Designing a minibinder for a bacterial MaoC-like protein

The target is a bacterial MaoC-like domain-containing protein, possibly just one domain of it.

Target sequence: MVWSSQCSAARPSSTRRETTMPLTYDSFKEGDALPELKKAPGVTQLVKYAAGGGDFNPLHHDFAFPQSKALGSIIIHGRFKYAALGELVSNWLDHGGRIKKLSCQYRGMDLPDNEMTLGGTVKRKWEEGGERLAELELYVNNAKGKNTTPGSAIISLEA

The starting minibinder has 63 residues: GLEDLSPEEKVAKIKELEELMRKEGDFKPPPSPDASEGSMSLYINSPKVQEYFKQMMYLVLNQ

This is the structural model for those sequences.
């Protein structure tokens, strides 16, 4: 019995989503899904971001603010969600290419300490001007599975 | 480097990077970071803009 699969795996604590091989143009097809990325930043993280002098909108730090009281919470910064979509795509690329465009729309609010699930699919692939390109459709789903932040990216593959 | 910045310095650097990306590239931050109808878009059209974008992502994600 090769259960001594303890040999198989001095897995560092990260364990679940290690992609160590650069993405290549021929390694994926239209319709393929990106590996999902999960984030649940806490209230402390949001407050640190606001306290650094960058964003004084009370929706990000003041539970007594009228809109926050109506929601029963403060909300995650749009910039954080945009950066996390960049991380999602960069993780998938794994140094196999670069992002040429990244965009998103803030259609819904996400709450601290609630899990956001980021993902996407390959909308199309094409070659143009010597470049190997793909367009991705992206999402940030809240804990109830609603897409709060539709996005897109255009990537270029090295190989 | 970036890991040595205080929280206040990190936020100031993010603002600096966004301004550099606006000047050097085609960066359109949302009208308000908290706006439910806002958007954010960046065309990464040069090695400079790519470097600014990577630094900004690092700082935003590692608060």
């Amino acid at each position: 019995m090769v259960w001594s699969s303890q040999c198989s795996a001095a897995r560092p604590s990260s364990t679940r989503r290690e992609t160590t091989m650069p993405l290549t143009y021929d390694s994926f097809k239209e319709g393929d899904a990106l590996p999902e990325l999960k984030k649940a930043p806490g209230v402390t993280q949001l407050v640190k971001y606001a306290a650094g002098g960058g964003d004084f909108n009370p929706l990000h730090h003041d539970f007594a603010f009228p809109q926050s009281k109506a929601l029963g919470s403060i909300i995650i910064h749009g910039r954080f969600k945009y950066a996390a979509l960049g991380e999602l795509v960069s993780n998938w690329l794994d140094h196999g290419g670069r992002i040429k465009k990244l965009s998103c729309q803030y259609r819904g609010m996400d709450l601290p300490d609630n899990e956001m699930t980021l993902g996407g699919t390959v909308k199309r692939k094409w070659e143009e001007g010597g470049e190997r390109l793909a367009e991705l459709e992206l999402y940030v789903n809240n804990a109830k599975g609603k897409n709060t932040t539709p996005g897109s990216a255009i990537i270029s593959l090295e190989a | 480097g970036l890991e040595d910045l205080s929280p206040e310095e990190k936020v100031a650097k993010i603002k600096e990077l966004e301004e550099l990306m606006r000047k050097e590239g085609d960066f359109k931050p949302p009208p308000s970071p908290d706006a439910s109808e806002g958007s954010m878009s960046l065309y990464i059209n040069s090695p400079k803009v790519q470097e600014y974008f990577k630094q900004m992502m690092y700082l935003v994600l590692n608060q």

The site combines a helical surface, including target Arg79 to Glu87, with a strand running from Arg98 to Gln105. The binder meets it with two helices and a short strand. Every structure and verdict on binding here comes from computation, not experiment. Each candidate carries mutations in the binder and is compared with the parent sequence, the best design so far.

1. Problem: Loop residue Gly38 shares a backbone hydrogen bond with target Tyr106, and Leu61, in the second helix, rests on target Phe80, Ala83, Ala84 and Glu87. What follows from Gly38 to Tyr with Leu61 to Ile? Solution: The candidate scores below the parent sequence and has no reliable modelled pose. Lost glycine flexibility or isoleucine's different branching could be responsible.

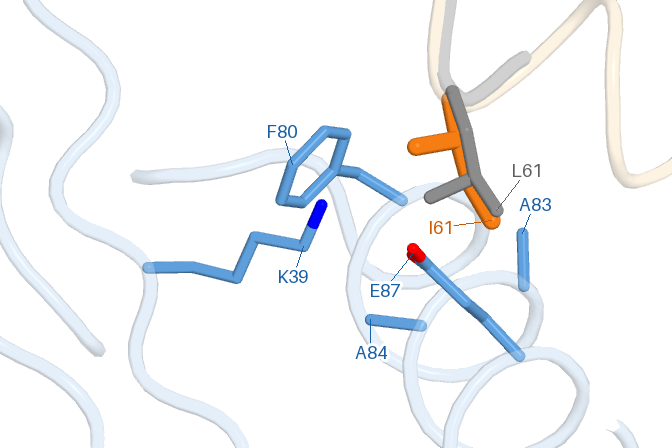
Leu61 to Ile near target Phe80, Ala83, Ala84 and Glu87, with the old side chain gray, the new one orange and target residues blue. In every panel, a dashed line is a polar contact in that particular model; a bond that most other predictions lack is treated as absent in the text.

2. Problem: Loop residue Glu37 grazes target Tyr106, while Lys54, in the second helix, has no steady contact. How does Glu37 to Asp with Lys54 to Tyr fare? Solution: It scores above the parent sequence, and both mutations are kept. Asp37 still grazes Tyr106, Tyr54 brushes target Met1, Trp3, Ser90 and Ile99, and binder Pro33 gains contact with target Asn57. The ring may cover some nonpolar surface, but neither mutation is tested alone.

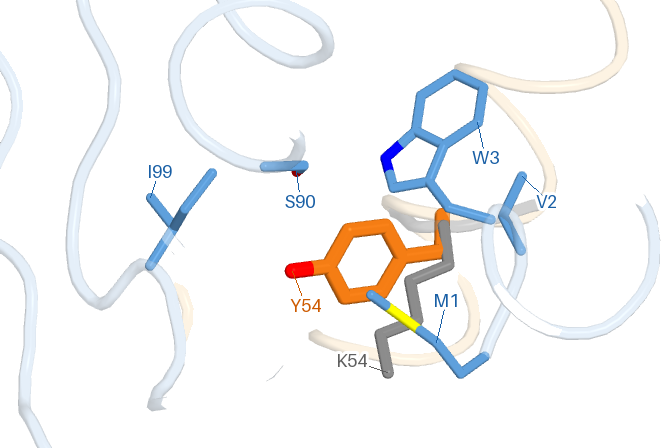
Lys54 to Tyr beside target Met1, Trp3, Ser90 and Ile99.

3. Problem: Loop residue Asp34 has no steady contact, and Ser41, in the strand, lies against target Ser103. What do Asp34 to His and Ser41 to Leu do? Solution: The pair is predicted to destabilize the complex. His34 makes no lasting contact, and Leu41 reaches target Lys101 as well as Ser103. Binder Val60 gains target Tyr49, but Val11, Phe53 and Met56 lose contacts, which may outweigh the gains.

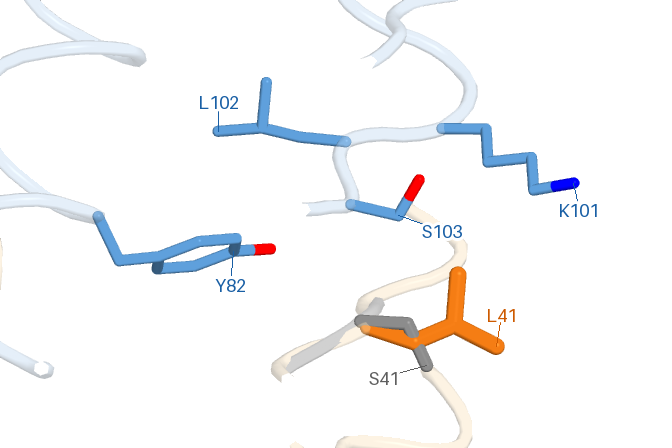
Ser41 to Leu near target Lys101 and Ser103.

4. Problem: Val11, in the first helix, sits against target Gly52 and Gly54. What is the effect of Val11 to Ala? Solution: The candidate scores above the parent sequence and replaces it. Ala11 forms a backbone hydrogen bond with Gly52. Binder Pro7 and Ile14 gain target Ala51 and Arg79, respectively, though Phe53 loses target Ile99. A smaller side chain probably lets the helix settle closer to this glycine-rich surface.

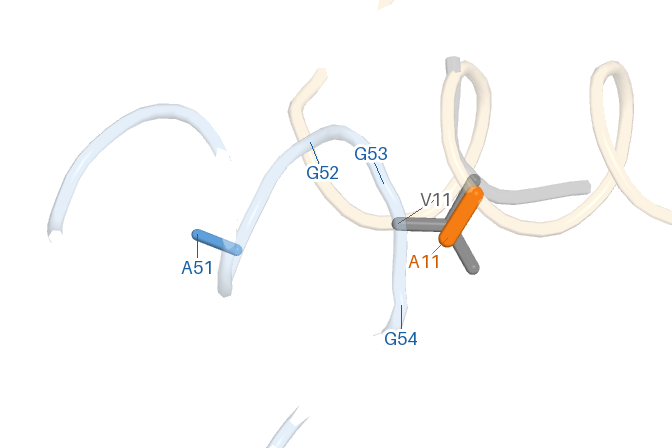
Val11 to Ala beside target Ala51, Gly52, Gly53 and Gly54.

5. Problem: Gln50, in the second helix, now only skims target Arg98. What does Gln50 to Glu change? Solution: The candidate scores level with the parent sequence, which stays. Glu50 also just skims Arg98, although binder Phe53 and Tyr54 gain some packing. No salt bridge forms, so the opposite charges may be too loosely associated to matter.

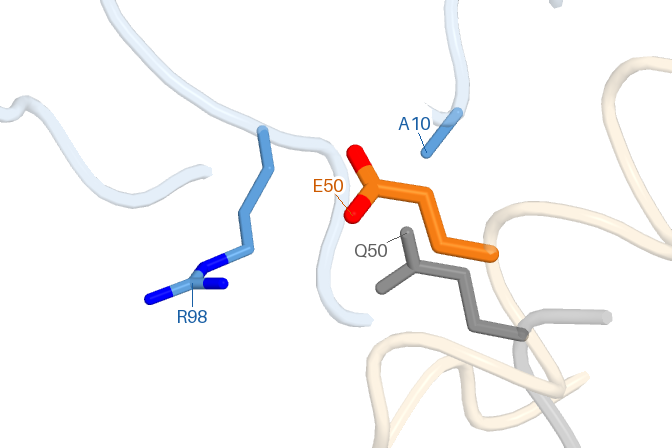
Gln50 to Glu near target Arg98.

6. Problem: Glu18, in the first helix, makes a salt bridge with target Arg79, and Met57, in the second, covers target Ala83 and Gly86. How does Glu18 to Arg with Met57 to Leu compare? Solution: It scores far below the parent sequence, with no dependable pose. Replacing attraction to Arg79 with repulsion is a plausible cause, but branched leucine may also fit less well than flexible methionine.

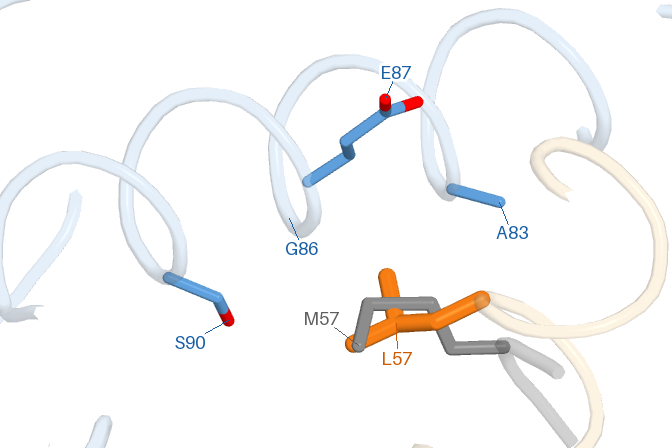
Met57 to Leu near target Ala83, Gly86, Glu87 and Ser90.

7. Problem: Tyr43, in the strand, both packs against and hydrogen-bonds to target Lys101. What happens with Tyr43 to Asp? Solution: The mutation is predicted to destabilize the complex. Asp43 forms a salt bridge with Lys101, but the ring's packing is gone. Binder Ala11 and Phe53 gain contacts, while Pro7 and Gln63 lose target Ala51 and Lys48. In this parent sequence, the charge pair apparently does not repay the losses.

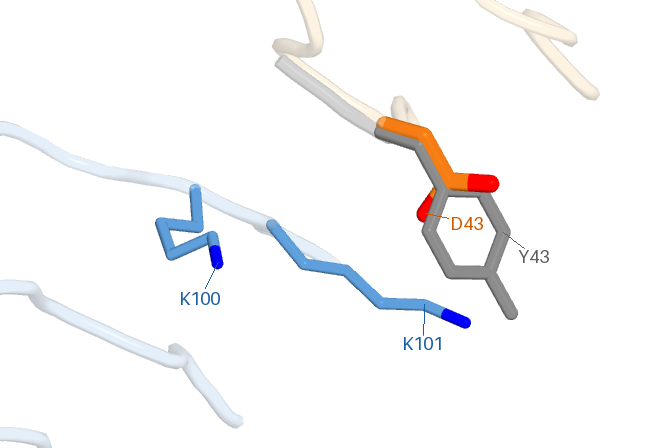
Tyr43 to Asp beside target Lys100 and Lys101.

8. Problem: Met56, in the second helix, leans on target Arg79 and Tyr82. Where does Met56 to Tyr rank? Solution: It scores above the parent sequence and is carried forward. Tyr56 only grazes Arg79. Binder Ala11 gains packing on target Gly52 and Phe53 on target Gly86, while Pro7, Lys10 and Ile14 lose contacts. These exchanges do not clearly explain the improvement.

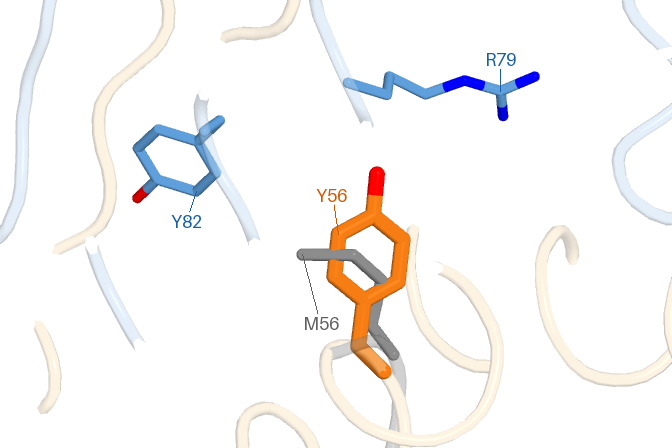
Met56 to Tyr near target Arg79 and Tyr82.

9. Problem: Binder Leu61 spans target Phe80, Ala83, Ala84 and Glu87. What does Leu61 to Ala do? Solution: It is predicted to destabilize the complex greatly. Ala61 keeps the two alanines and gains a backbone hydrogen bond to target Lys39, but reaches neither Phe80 nor Glu87. Binder Met57 also loses target Ala83. A methyl group probably leaves this largely nonpolar patch underfilled.

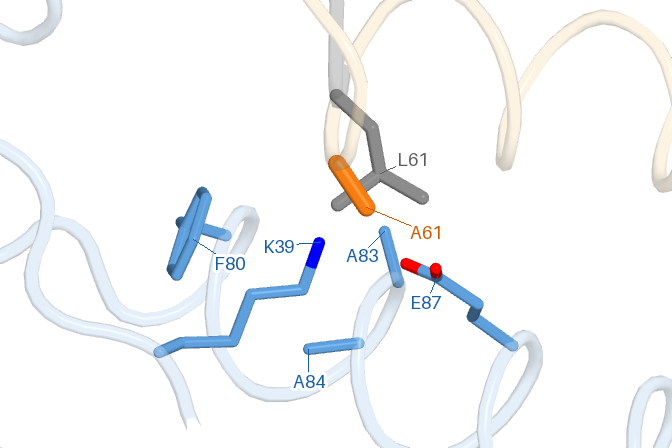
Leu61 to Ala among target Lys39, Phe80, Ala83, Ala84 and Glu87.

10. Problem: Binder Ala11 nestles against target Gly52 and hydrogen-bonds to it. Leu42, in the strand, makes backbone hydrogen bonds to target Tyr82 and Leu102. What comes of Ala11 to Val with Leu42 to Ala? Solution: The candidate scores far below the parent sequence and lacks a trustworthy pose. Earlier designs docked with Val11, so suspicion falls on Ala42, although its effect is not isolated.

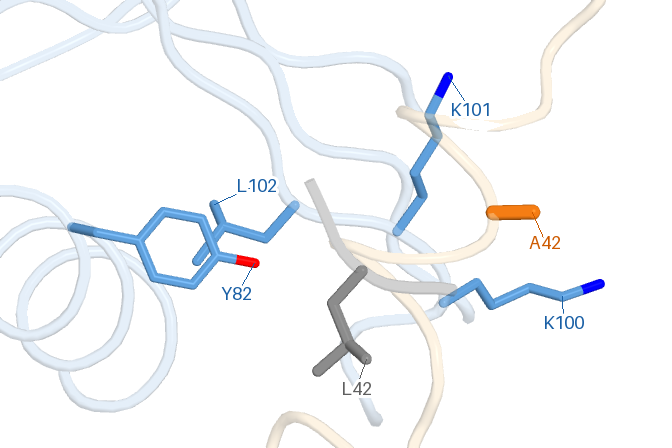
Leu42 to Ala, laid onto the parent sequence's pose, near target Tyr82, Lys101 and Leu102.

11. Problem: Given the same backbone bonds to target Tyr82 and Leu102, how does Leu42 to Asp fare alone? Solution: This candidate also scores far below the parent sequence, and no convincing pose emerges. Aspartate and alanine can both make backbone bonds, so those contacts do not explain the results. Leucine's nonpolar bulk may hold the strand in position for pairing.

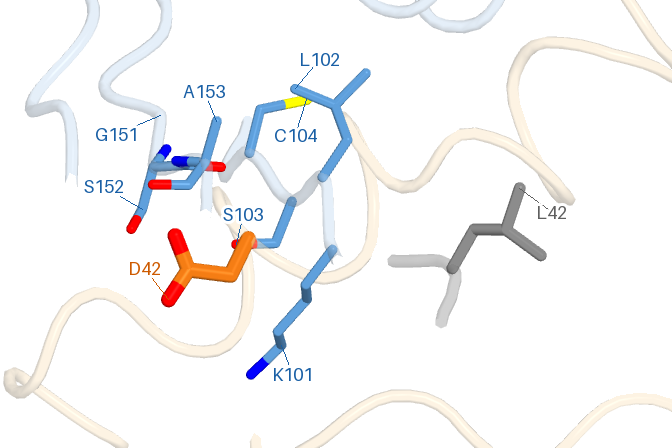
Leu42 to Asp, overlaid on the parent sequence's pose, near target Lys101, Leu102, Ser103 and Cys104.

12. Problem: Ile14, in the first helix, lightly touches target Gly52, Gly53 and Arg79, and loop residue Pro33 now just brushes target Asp55. What do Ile14 to Leu and Pro33 to Val change? Solution: The candidate scores about even with the parent sequence and is not kept. Leu14 grazes the two glycines, and Val33 grazes target Asn57. Trading one faint nonpolar contact for another seems to matter little.

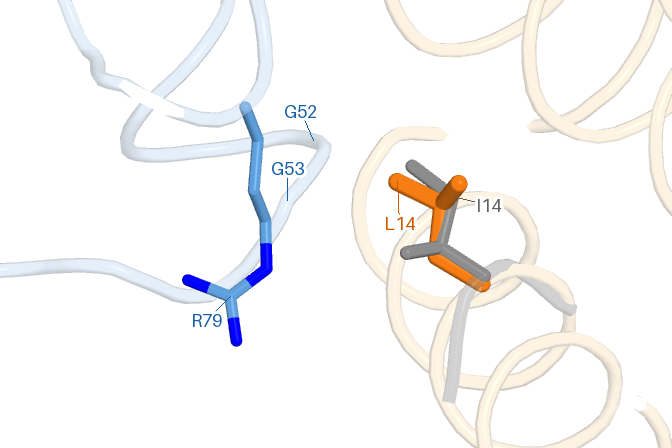
Ile14 to Leu beside target Gly52, Gly53 and Arg79.

13. Problem: Pro7, in the first helix, skims target Ala51 and Gly52, while binder Tyr43 packs and hydrogen-bonds with target Lys101. What results from Pro7 to Glu with Tyr43 to Asp? Solution: Predicted stability is essentially unchanged, and the parent sequence stands. Glu7 has no steady contact, Asp43 again pairs with Lys101, and binder Gln63 loses target Lys48. Either Glu7 or the Tyr56 acquired since candidate 7 might offset the earlier cost of Asp43; the contacts do not settle it.

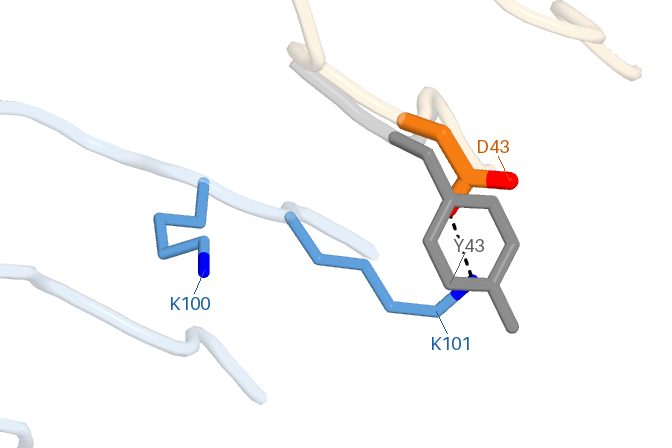
Tyr43 to Asp next to target Lys100 and Lys101.

14. Problem: Binder Leu61 lies on target Phe80, Ala83, Ala84 and Glu87. What is the effect of Leu61 to Tyr? Solution: The candidate scores far below the parent sequence. Tyr61 touches the same residues, and binder Ile14 gains target Gly53, so lost contacts are not the explanation. Taken with the alanine result, this suggests a patch suited to leucine's size and shape.

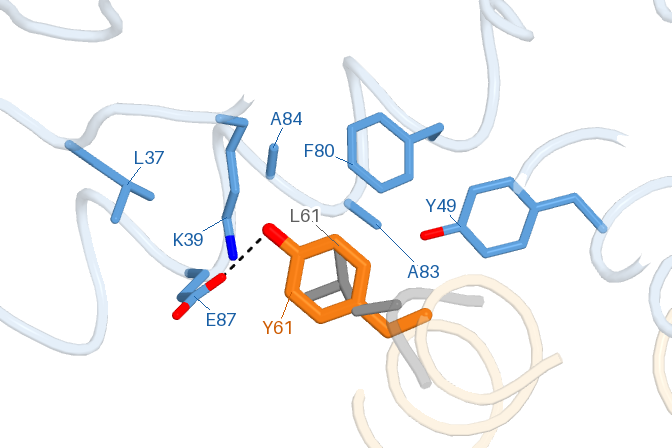
Leu61 to Tyr among target Tyr49, Phe80, Ala83, Ala84 and Glu87.

15. Problem: Neither Gly1, at the binder's tip, nor loop residue Pro29 has a steady target contact. How does Gly1 to Asn with Pro29 to Met compare? Solution: The pair is predicted to stabilize the complex and joins the parent sequence. Asn1 has no lasting contact, and Met29 brushes target Arg79. Binder Pro33 gains packing on target Asn57, and Val60 on Arg79. The loop may settle differently without the rigid proline, but the credit cannot be divided.

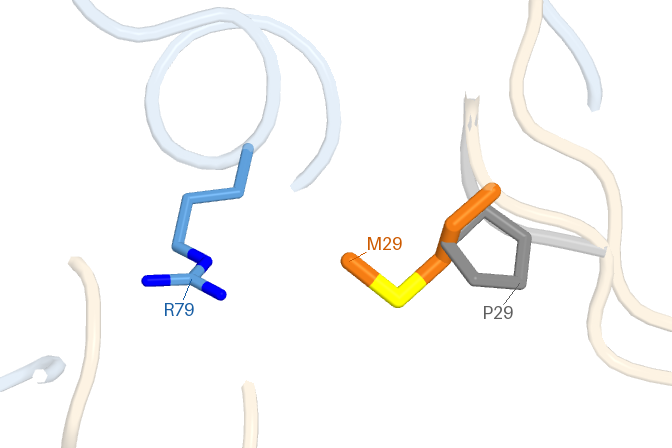
Pro29 to Met near target Arg79.

16. Problem: Ile44, just past the strand, packs against target Ile99 and Lys100 and makes backbone hydrogen bonds to target Arg98 and Lys100. Binder Met57 covers target Ala83 and Gly86. What do Ile44 to Val and Met57 to His do? Solution: They are predicted to destabilize the complex severely. Val44 keeps the same contacts. His57 loses Gly86, packs against target Tyr82 and Ala83, and hydrogen-bonds to the Ala83 backbone. A polar ring may suit this surface poorly, though the smaller valine could contribute.

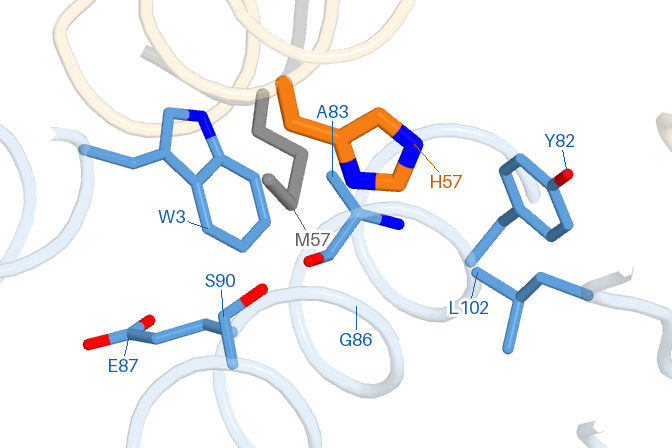
Met57 to His among target Tyr82, Ala83, Gly86 and Glu87.

17. Problem: Phe53, in the second helix, rests on target Tyr82, Gly86 and Leu102. What follows from Phe53 to Met? Solution: The candidate scores on a par with the parent sequence, which is retained. Met53 packs against target Ile99 instead. Binder Lys10 and Ile44 gain contacts, while Ala11 loses its packing on target Gly52. Another sizeable nonpolar side chain apparently serves here.

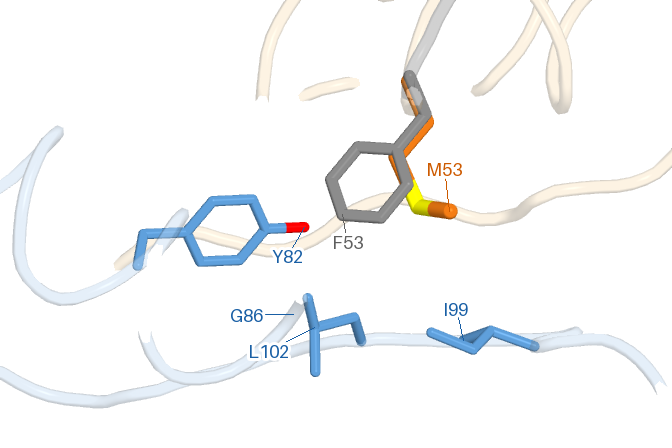
Phe53 to Met near target Tyr82, Gly86, Ile99 and Leu102.

18. Problem: Lys15, in the first helix, sits near the like charge of target Arg79, and binder Phe53 contacts target Tyr82, Gly86 and Leu102. How does Lys15 to Arg with Phe53 to Tyr fare? Solution: It scores below the parent sequence. Arg15 grazes target Gly54, Tyr53 packs against target Ile99 and Leu102, and binder Met57 gains target Glu87. The added hydroxyl may displace the ring from Tyr82 and Gly86, but Arg15 could share the blame.

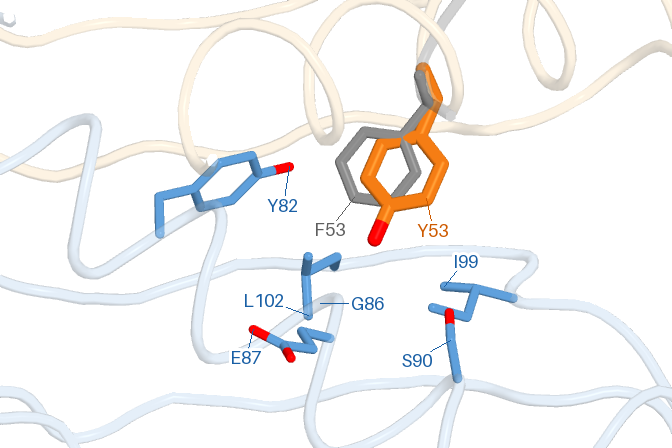
Phe53 to Tyr near target Tyr82, Gly86, Ile99 and Leu102.

The best design is candidate 15, which scores far above the start and has a confidently predicted interface. It carries Gly1 to Asn, Val11 to Ala, Pro29 to Met, Glu37 to Asp, Lys54 to Tyr and Met56 to Tyr.

Final sequence: NLEDLSPEEKAAKIKELEELMRKEGDFKMPPSPDASDGSMSLYINSPKVQEYFYQYMYLVLNQ

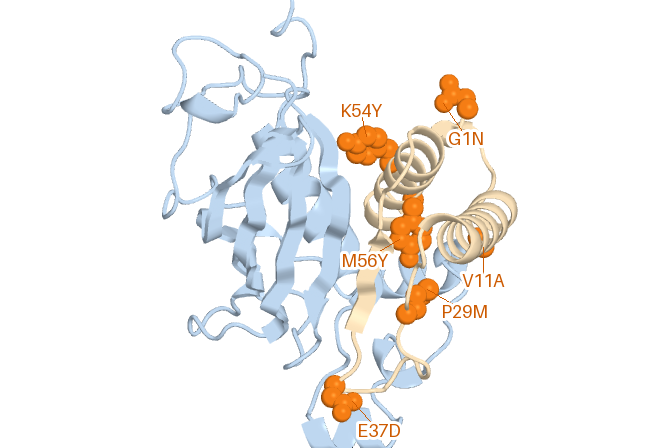
The final complex, with the target pale blue, the binder pale orange and side chains that differ from the start as orange spheres.

The predictions favor a binder whose residues 38 to 44 pair backbone to backbone along target Lys100 to Tyr106, with leucine at binder position 42. On the second helix, they favor nonpolar side chains: Phe or Met at 53, Met57 over target Ala83 and Gly86, and Leu61 over target Phe80, Ala83 and Ala84. On the first, they favor a small Ala11 against target Gly52. Binder Tyr56 helps for unclear reasons. Keeping binder Glu18 opposite target Arg79 and Met57 in place looks prudent, though both are changed only in paired mutations.

The clearest things to avoid are aspartate at binder position 42 and either alanine or tyrosine at 61. Acidic residues at binder positions 43 and 50 bring no predicted gain, despite the positive target residues nearby.